Scientist: The target is a cysteine-rich CPCC domain-containing protein from Actinomycetes.

Target sequence: MDTPAKYPCPCCGHRTYTERPGSYEICSVCFWEDDDIQLRWPDRPGGANSLSLIDAQRAYAEMGAMEYRFTGIVRMAAPDEPLDDGWRPIDLTVDDFEPMGTGHAPWPADPTALYWWRPTFWRRRS

Starting minibinder: MLKLKIFQRKNGRWYAFLEDEKGEKIYGFKIKDITSGKPSPKEMKEMMKDIIKDLKKFKKEQKNNPDIKIVIVQAKELKEEIN

Computed backbone of the complex, before any changes:
């Protein structure tokens, strides 16, 4: 039985990645590159992606790609690339992210705990 | 003491990030696209120039860490990645 796990792209929400955060895979739906530093600190531009995750999410919502220059090469999500359960873009009024460069907390052992929309988000209060 | 690590991913691109003394990633950069093969000595020199520029920017932004020391592990990581 070969049912490979698929992981969500944090820019578009679709399960397009074959590995957990930090894979550096490029999402075919929005062209976001899986940089886990930009996932942990989603206001950080200039990582693997020129835009921050927050700005990339805004661009995706407006034009269908994480950045204008990729609108001609992305594609619609395939049927086996559904939105992750409970997916939503970052909402800074409710989602708690540490400022970059002052965060001294260890990275979570399971990097999927960085997914802010899941109940297992590492900074969610129970 | 922060460690700078440089690596090549399977997409052929080069990336760099800083680790703290506990091995935790705290800052990342994108290096020029060297889309195939082993970087030449000239390409390595240019990569290091770009990295040093970004490190100076990072240090300027880190007012709460005035005594940051950064050790480059690039030769070790690149040797392993390109061998």
């Amino acid at each position: 039985m070969d049912t490979p796990a698929k992981y969500p792209c944090p820019c578009c929400g679709h399960r397009t990645y074959t590995e957990r955060p930090g894979s550096y895979e490029i999402c075919s739906v929005c062209f976001w590159e899986d940089d886990d530093i930009q996932l942990r600190w989603p206001d950080r531009p200039g990582g693997a992606n020129s835009l921050s995750l927050i700005d990339a999410q805004r661009a995706y919502a407006e034009m269908g790609a994480m950045e204008y220059r990729f609108t001609g090469i992305v594609r619609m999500a395939a049927p086996d690339e559904p939105l992750d359960d409970g997916w939503r873009p970052i909402d800074l009024t409710v989602d708690d992210f540490e400022p970059m460069g002052t965060g001294h907390a260890p990275w979570p052992a399971d990097p999927t705990a960085l997914y802010w929309w899941r109940p297992t988000f590492w900074r969610r209060r129970s | 003491m922060l460690k700078l690590k440089i690596f090549q991913r399977k997409n052929g691109r080069w990336y760099a990030f800083l680790e703290d003394e506990k091995g935790e990633k705290i800052y990342g950069f994108k290096i020029k696209d060297i889309t195939s093969g082993k970087p030449s000595p000239k390409e390595m020199k240019e990569m290091m120039k770009d990295i040093i520029k970004d490190l100076k920017k990072f240090k300027k932004e880190q007012k709460n860490n005035p005594d940051i020391k950064i050790v480059i592990v690039q030769a070790k990581e690149l040797k392993e990645e390109i061998n």

Every structure and outcome we discuss is a computational prediction, not a measurement.

With the starting binder as the template, what does K30R do?

Colleague: It scores about level, so the template stays. The binder's Lys30, on the third strand, only grazes the target's Gly46, Gly47 and Ala48. Arg30 forms a backbone-to-backbone hydrogen bond with Gly47, but also puts its positive charge near the target's Arg69. The bond and the repulsion may offset each other.

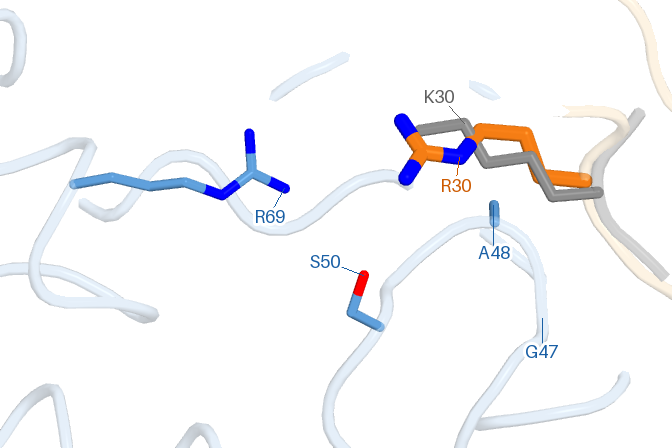
K30R, with the old side chain in gray, the new one in orange, and target residues Gly47, Ala48, Ser50 and Arg69 in blue. Each close-up shows one of several predicted models, with close polar atoms joined by dashes; the description keeps to bonds found in a majority of the models.

Scientist: What about F7Y, R9N and R13S together?

Colleague: They are predicted to weaken binding and are dropped. In the template, Phe7 and Arg9 rest against the target's Tyr24, and Arg13 forms a salt bridge with the target's Glu33. The new design cannot be placed reliably, so its contacts are unknown. Replacing long, charged arginines with short, neutral residues plausibly costs both packing and charge pairing, though no single substitution can be blamed.

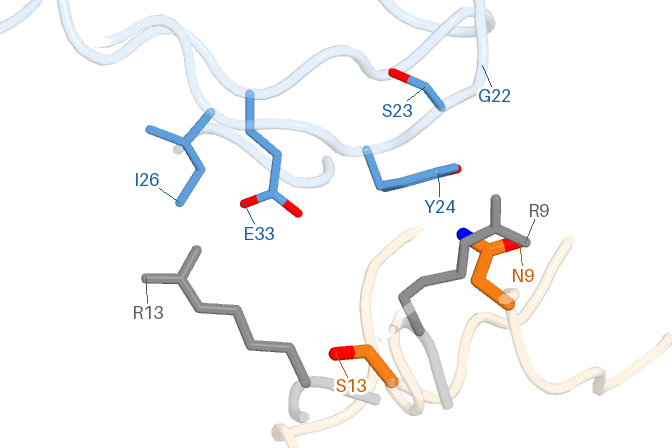
R9N and R13S, with target residues Gly22, Ser23, Tyr24, Ile26 and Glu33.

Scientist: How does the design with K25W, Y27E and G28W fare?

Colleague: It scores below the template, which stands. The binder's Lys25 pairs with the target's Asp36 and lies against Ile37 and Trp107, while the binder's Tyr27 and the backbone of Gly28 hydrogen-bond to the target's Arg44. No dependable arrangement emerges after the change. Losing the lysine's charge or putting a bulky ring in place of glycine could be responsible.

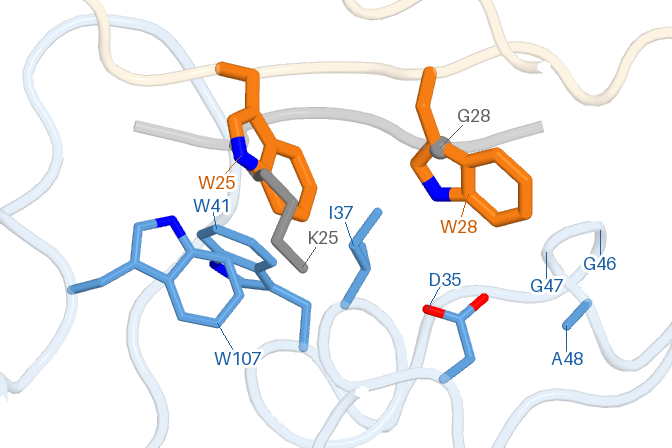
K25W and G28W, with target residues including Ile37, Trp41, Gly46 and Trp107.

Scientist: And N11Y alone?

Colleague: The score hardly moves, and the template is unchanged. The binder's Asn11, in a loop, brushes the target's Tyr24 and Glu33, whereas the larger tyrosine settles against the target's Ile26. Elsewhere, the binder's Tyr27 loses its hydrogen bond and packing with the target's Arg44, which may cancel the gain.

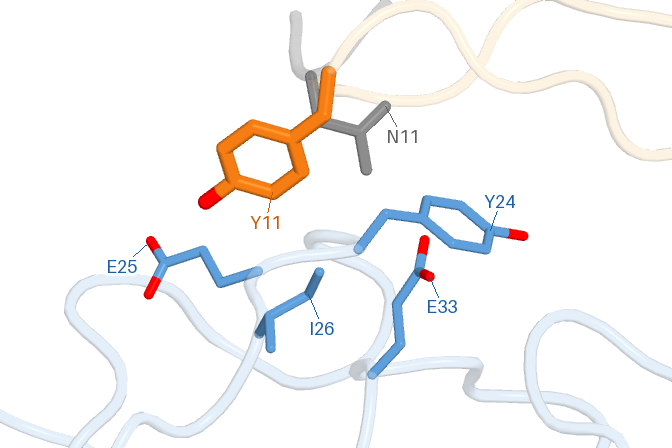
N11Y beside target residues Tyr24, Glu25, Ile26 and Glu33.

Scientist: What happens with E46K and N64K?

Colleague: They are expected neither to help nor to hurt, and are not kept. Binder position 46 is in the helix and 64 is in a loop. Neither holds a steady contact with the target before or after, so the new positive charges apparently find no partner.

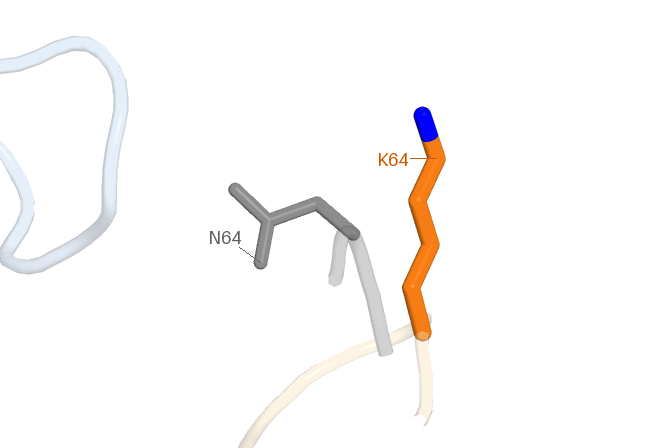
N64K, with the old binder laid onto the new pose and no target residue near enough to draw.

Scientist: Suppose N11Y and K30R are combined with D33N.

Colleague: That design scores above the template and replaces it. Its Tyr11 again lies against the target's Ile26, Arg30 only skims the target's Gly46 to Ala48 as lysine did, and loop position 33 has no lasting contact either way. N11Y and K30R are each neutral alone, and D33N is not isolated, so the gain belongs to the combination. The contacts do not fully explain it.

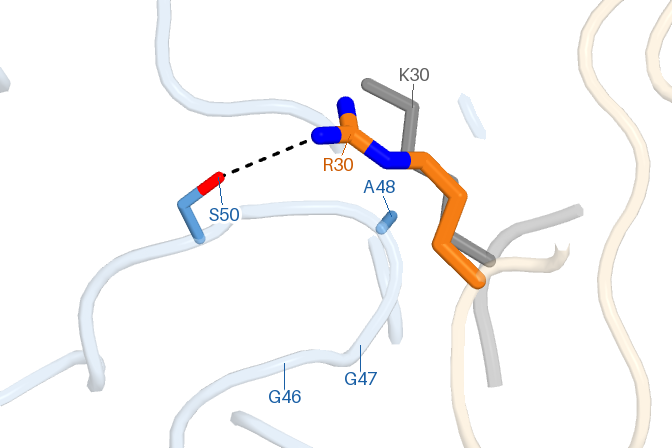
K30R, with target residues Gly46, Gly47, Ala48 and Ser50.

Scientist: What do F17Y, F29Q and E61Q do to this template?

Colleague: The modelled interface deteriorates, so none is retained. Glu61, on the binder's helix, forms a salt bridge with the target's Arg44 that neutral glutamine cannot keep. The binder's Tyr17 loses phenylalanine's faint contact with the target's Ile37, while Gln29 stays as marginal at the target's Gly46 and Gly47 as Phe29. The lost bridge is a plausible cause, but the effects are not separated.

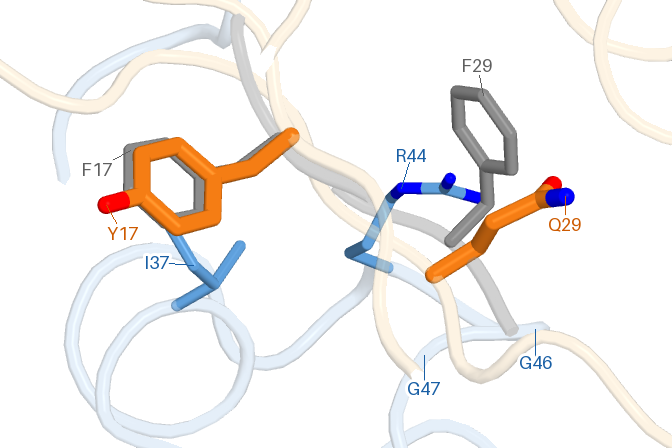
F29Q and F17Y, with target residues Ile37, Arg44, Gly46 and Gly47.

Scientist: And F29D with E61L?

Colleague: This design scores far below the template and is discarded. Its position on the target is too uncertain to read contacts from. Leucine cannot replace Glu61's salt bridge to the target's Arg44, and aspartate, a poor strand former, may unsettle the binder's third strand beside the target's Gly46 and Gly47. Either or both could matter.

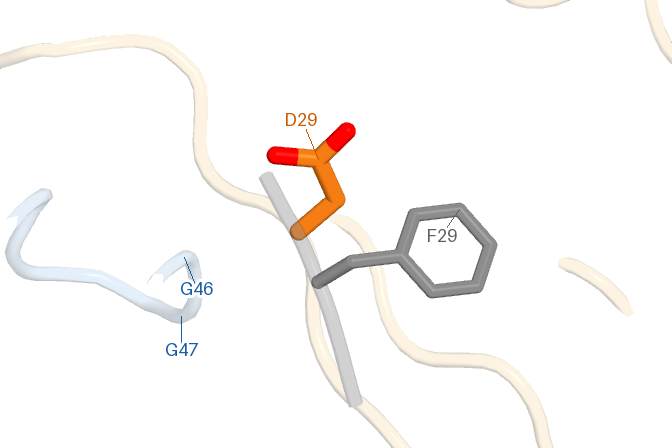
F29D beside target residues Gly46 and Gly47.

Scientist: How about E24D and Q62M?

Colleague: Predicted binding is about the same, so the template holds. The binder's loop residue Glu24 lies against the target's Pro106 and Trp107 and hydrogen-bonds to the Trp107 backbone. The shorter aspartate lacks that bond but meets His104 and Trp107. On the binder's helix, Met62 sits more firmly on the target's Gly101 than glutamine does. It looks like an even trade.

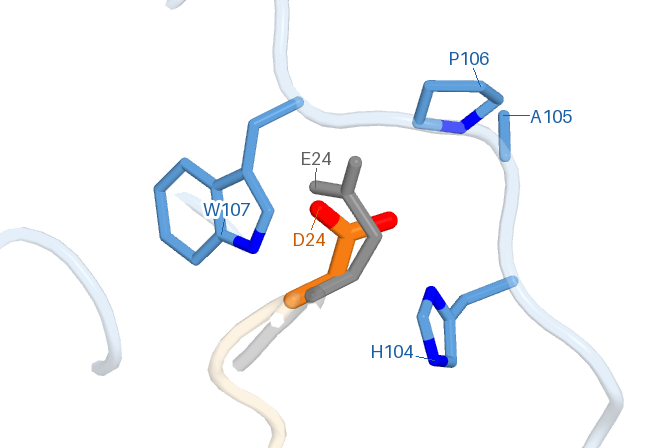
E24D, with target residues His104, Ala105, Pro106 and Trp107.

Scientist: What does F17V do by itself?

Colleague: It is predicted to strengthen binding greatly, and this design becomes the template. On the binder's second strand, Phe17 only grazes the target's Ile37, whereas Val17 fits against it. The binder's nearby Tyr15 also gains packing with the target's Glu33. Valine is compact, hydrophobic and well suited to strands, so removing the large ring may let the surfaces sit closer. A smaller side chain can make the better contact.

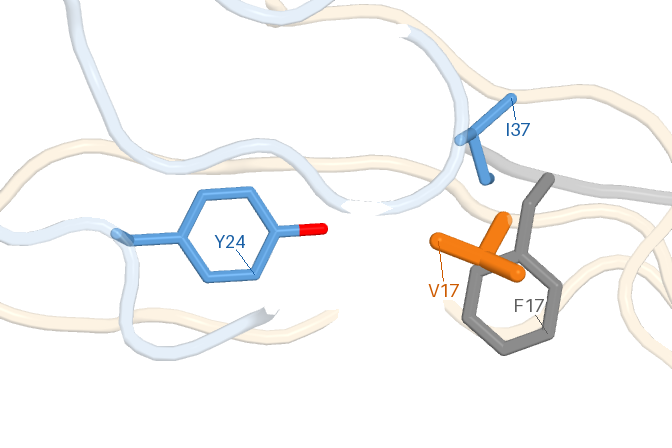
F17V, with target residues Tyr24 and Ile37.

Scientist: What comes of D54N and F58W?

Colleague: The design is superior by the score, and both substitutions carry forward. Both lie in the binder's helix, and neither position engages the target steadily before or after, so the contacts offer no explanation. An indirect effect on the binder's fold or charge is possible.

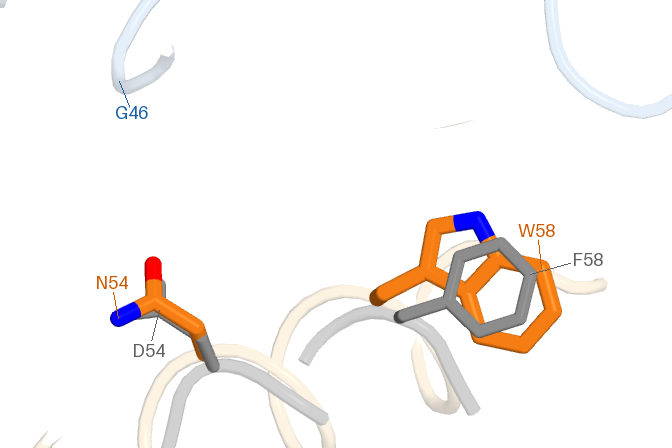
F58W and D54N, with the target's Gly46.

Scientist: And G37E together with N64K?

Colleague: The modelled interface improves, giving a new template. Binder loop position 37 has no steady contact as either residue, while Lys64 now lightly touches the target's Thr102. That is little to account for the gain, and N64K makes no difference in its earlier pairing with E46K, so neither substitution can take the credit alone.

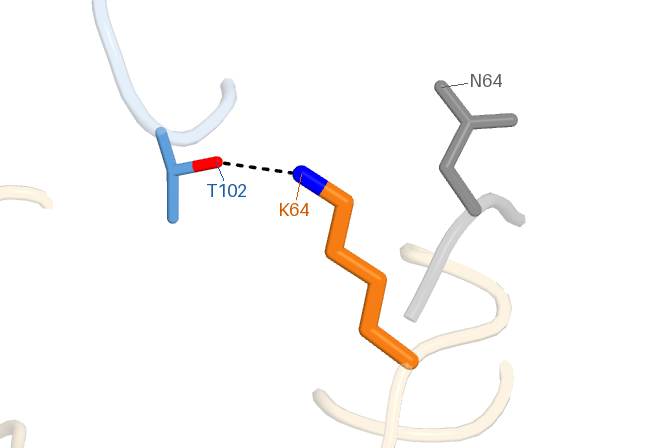
N64K and the target's Thr102, with the old binder laid onto the new pose.

Scientist: How do I26V and R30Q compare with that template?

Colleague: They are expected to hurt and are left out. In the current template, Arg30 has a backbone hydrogen bond to the target's Gly47, and Tyr11 has one to the backbone of the target's Ile26. Both disappear. The binder's Val26, like its isoleucine, remains only loosely against the target's Trp41 and Met100, adding a brush with His104. The lost bonds suggest a subtle change in seating, which either substitution could cause.

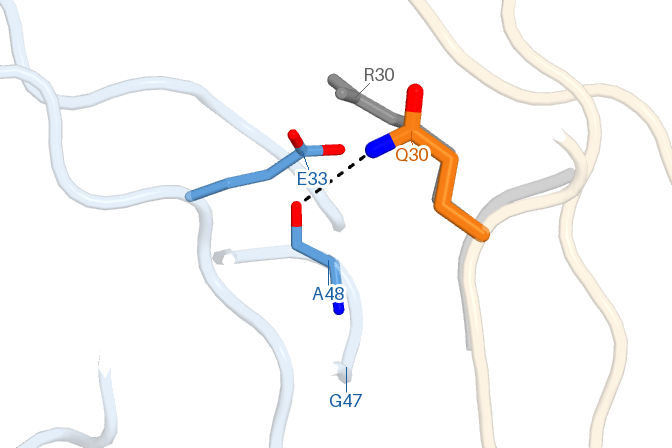
R30Q, with target residues Glu33, Gly47 and Ala48.

Scientist: What about K10G, R13K and R30N?

Colleague: That design is far inferior by the score, and the template stays. The binder's Lys10 forms a salt bridge with the target's Glu19 and lies along Glu25; glycine gives up both and merely brushes Tyr24. The binder's Tyr11 also loses its bond to the target's Ile26 backbone. Meanwhile, Lys13 keeps the bridge to the target's Glu33 and adds a bond to the Ala48 backbone, and Asn30 keeps the backbone bond to the target's Gly47. That points toward K10G without proving it.

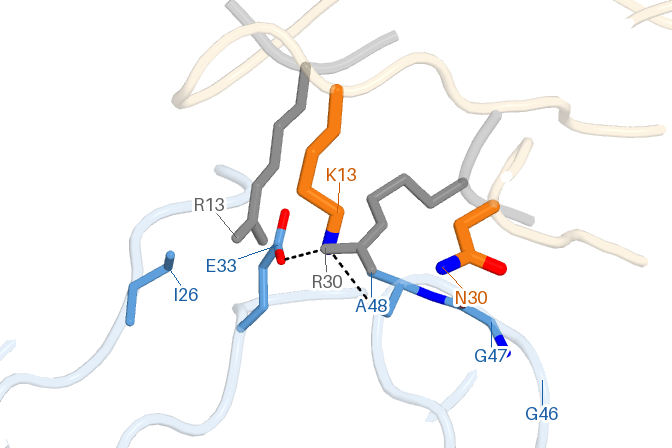
R30N and R13K, with target residues Ile26, Glu33, Gly46, Gly47 and Ala48.

Scientist: What is the result of Y11W with Y27F?

Colleague: It scores below the template and is not adopted. The binder's Tyr11 rests on the target's Glu25 and Ile26 and bonds to the Ile26 backbone, but tryptophan finds no stable contact. The binder's Phe27 lies against the target's Arg44 just as tyrosine does. Position 11 is therefore the likelier cause, perhaps because the larger ring, with no hydroxyl, fits poorly.

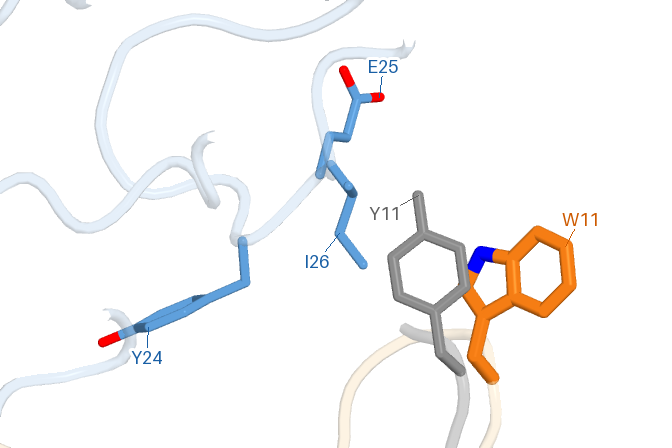
Y11W, with target residues Tyr24, Glu25 and Ile26.

Scientist: And R13E alone?

Colleague: It is predicted to weaken binding sharply, so Arg13 stays. The salt bridge to the target's Glu33 vanishes, and the new glutamate, probably repelled, has no steady partner. The binder shifts: its Arg9 takes over Glu33, and its Tyr15 loses the hydrogen bond to Glu33 while coming against the target's Gly47. Lys10's bridge to the target's Glu19 and Tyr11's bond to the target's Ile26 also go. One charge reversal disturbs a whole patch.

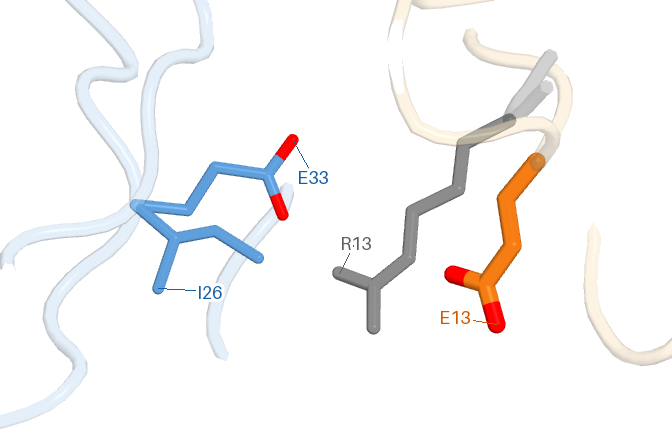
R13E, with target residues Ile26 and Glu33.

Scientist: What does Y11Q do?

Colleague: The modelled interface deteriorates, and the template keeps its tyrosine. The binder's Gln11 still lies against the target's Ile26, but lacks the bond to that residue's backbone and the packing with Glu25. A flexible amide seems to replace only part of what the ring and hydroxyl supply.

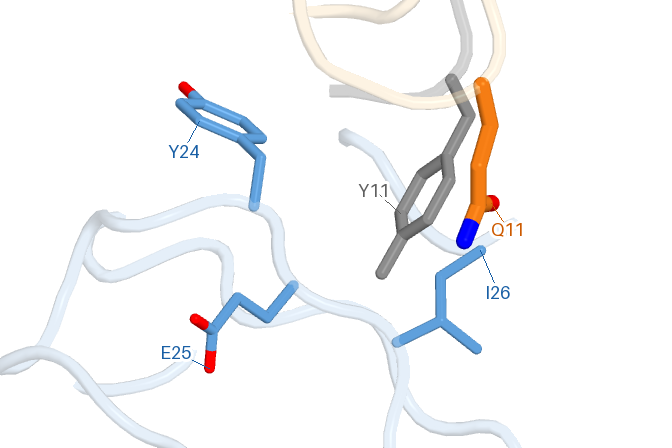
Y11Q, with target residues Tyr24, Glu25 and Ile26.

Scientist: How does Y27V with W58T turn out?

Colleague: It is inferior by the score, so neither is kept. The binder's Tyr27 lies against the target's Arg44, whereas valine only just reaches Arg44 and Ile37. An aromatic ring offers arginine a broad face that valine lacks, which may explain the loss. Binder position 58 has no steady target contact either way, but W58T could contribute indirectly.

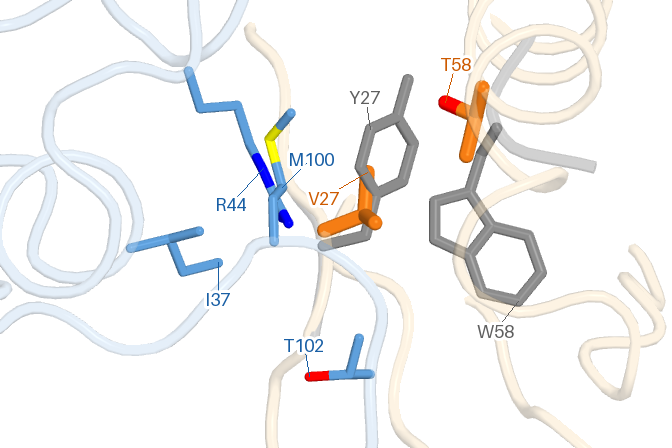
Y27V and W58T, with target residues Ile37, Arg44, Met100 and Thr102.

Scientist: And Y11N, which restores the starting residue?

Colleague: That is expected to hurt badly, and Tyr11 remains. The binder's Asn11 hydrogen-bonds to the backbone of the target's Tyr24 but gives up Glu25 and Ile26, and the neighbouring Lys10 loses its bridge to the target's Glu19. Asparagine may be too short to keep even the packing that glutamine manages. Since N11Y is neutral in the starting binder, the value of this tyrosine appears to depend on the rest of the design.

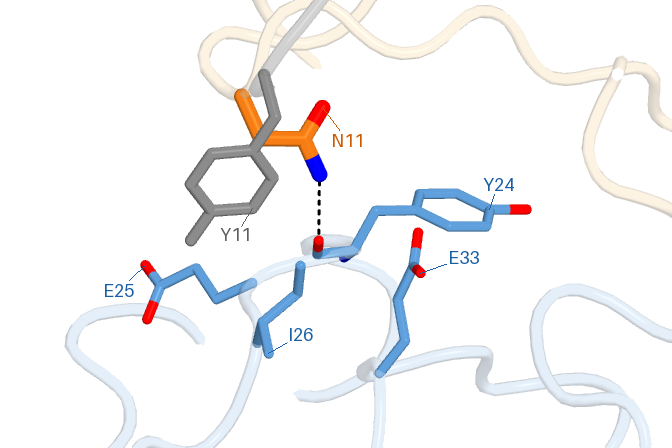
Y11N, with target residues Tyr24, Glu25, Ile26 and Glu33.

Scientist: Which design is best overall?

Colleague: The one carrying N11Y, F17V, K30R, D33N, G37E, D54N, F58W and N64K. It scores far above the start, and its interface is predicted with confidence.

Its sequence is: MLKLKIFQRKYGRWYAVLEDEKGEKIYGFRIKNITSEKPSPKEMKEMMKDIIKNLKKWKKEQKKNPDIKIVIVQAKELKEEIN

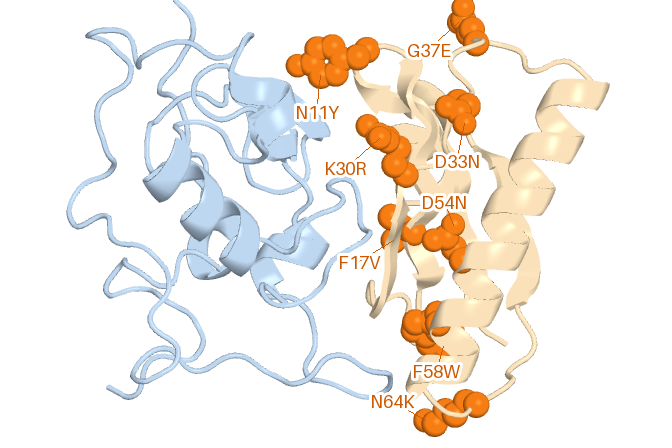
The whole final complex, with the target in pale blue, the binder in pale orange, and side chains that differ from the start as orange spheres.

Scientist: So what does this target want from a binder?

Colleague: The predictions favor positive side chains facing its acidic residues: the binder's Arg9 and Lys10 at the target's Glu19, Arg13 at its Glu33, and Lys25 at its Asp36. They also favor aromatic rings among those charges. The binder's Phe7 and Tyr15 cover the target's Tyr24, with Tyr15 also bonding to Glu33; Tyr11 lies on the target's Glu25 and Ile26; and Tyr27 meets the target's Arg44.

At binder position 17, compact, hydrophobic valine is favored against the target's Ile37. The binder's Glu24 and Lys25 hold the target's Trp107, and position 30 bonds to the target's Gly47 through its backbone, a contact that does not require arginine.

The clearest things to avoid, judging from single substitutions in the predictions, are a negative charge at binder position 13, an amide in place of Tyr11, and bulky phenylalanine at 17. Combined substitutions argue more tentatively against removing Lys10's side chain, the ring at 27, or the negative charge at 61.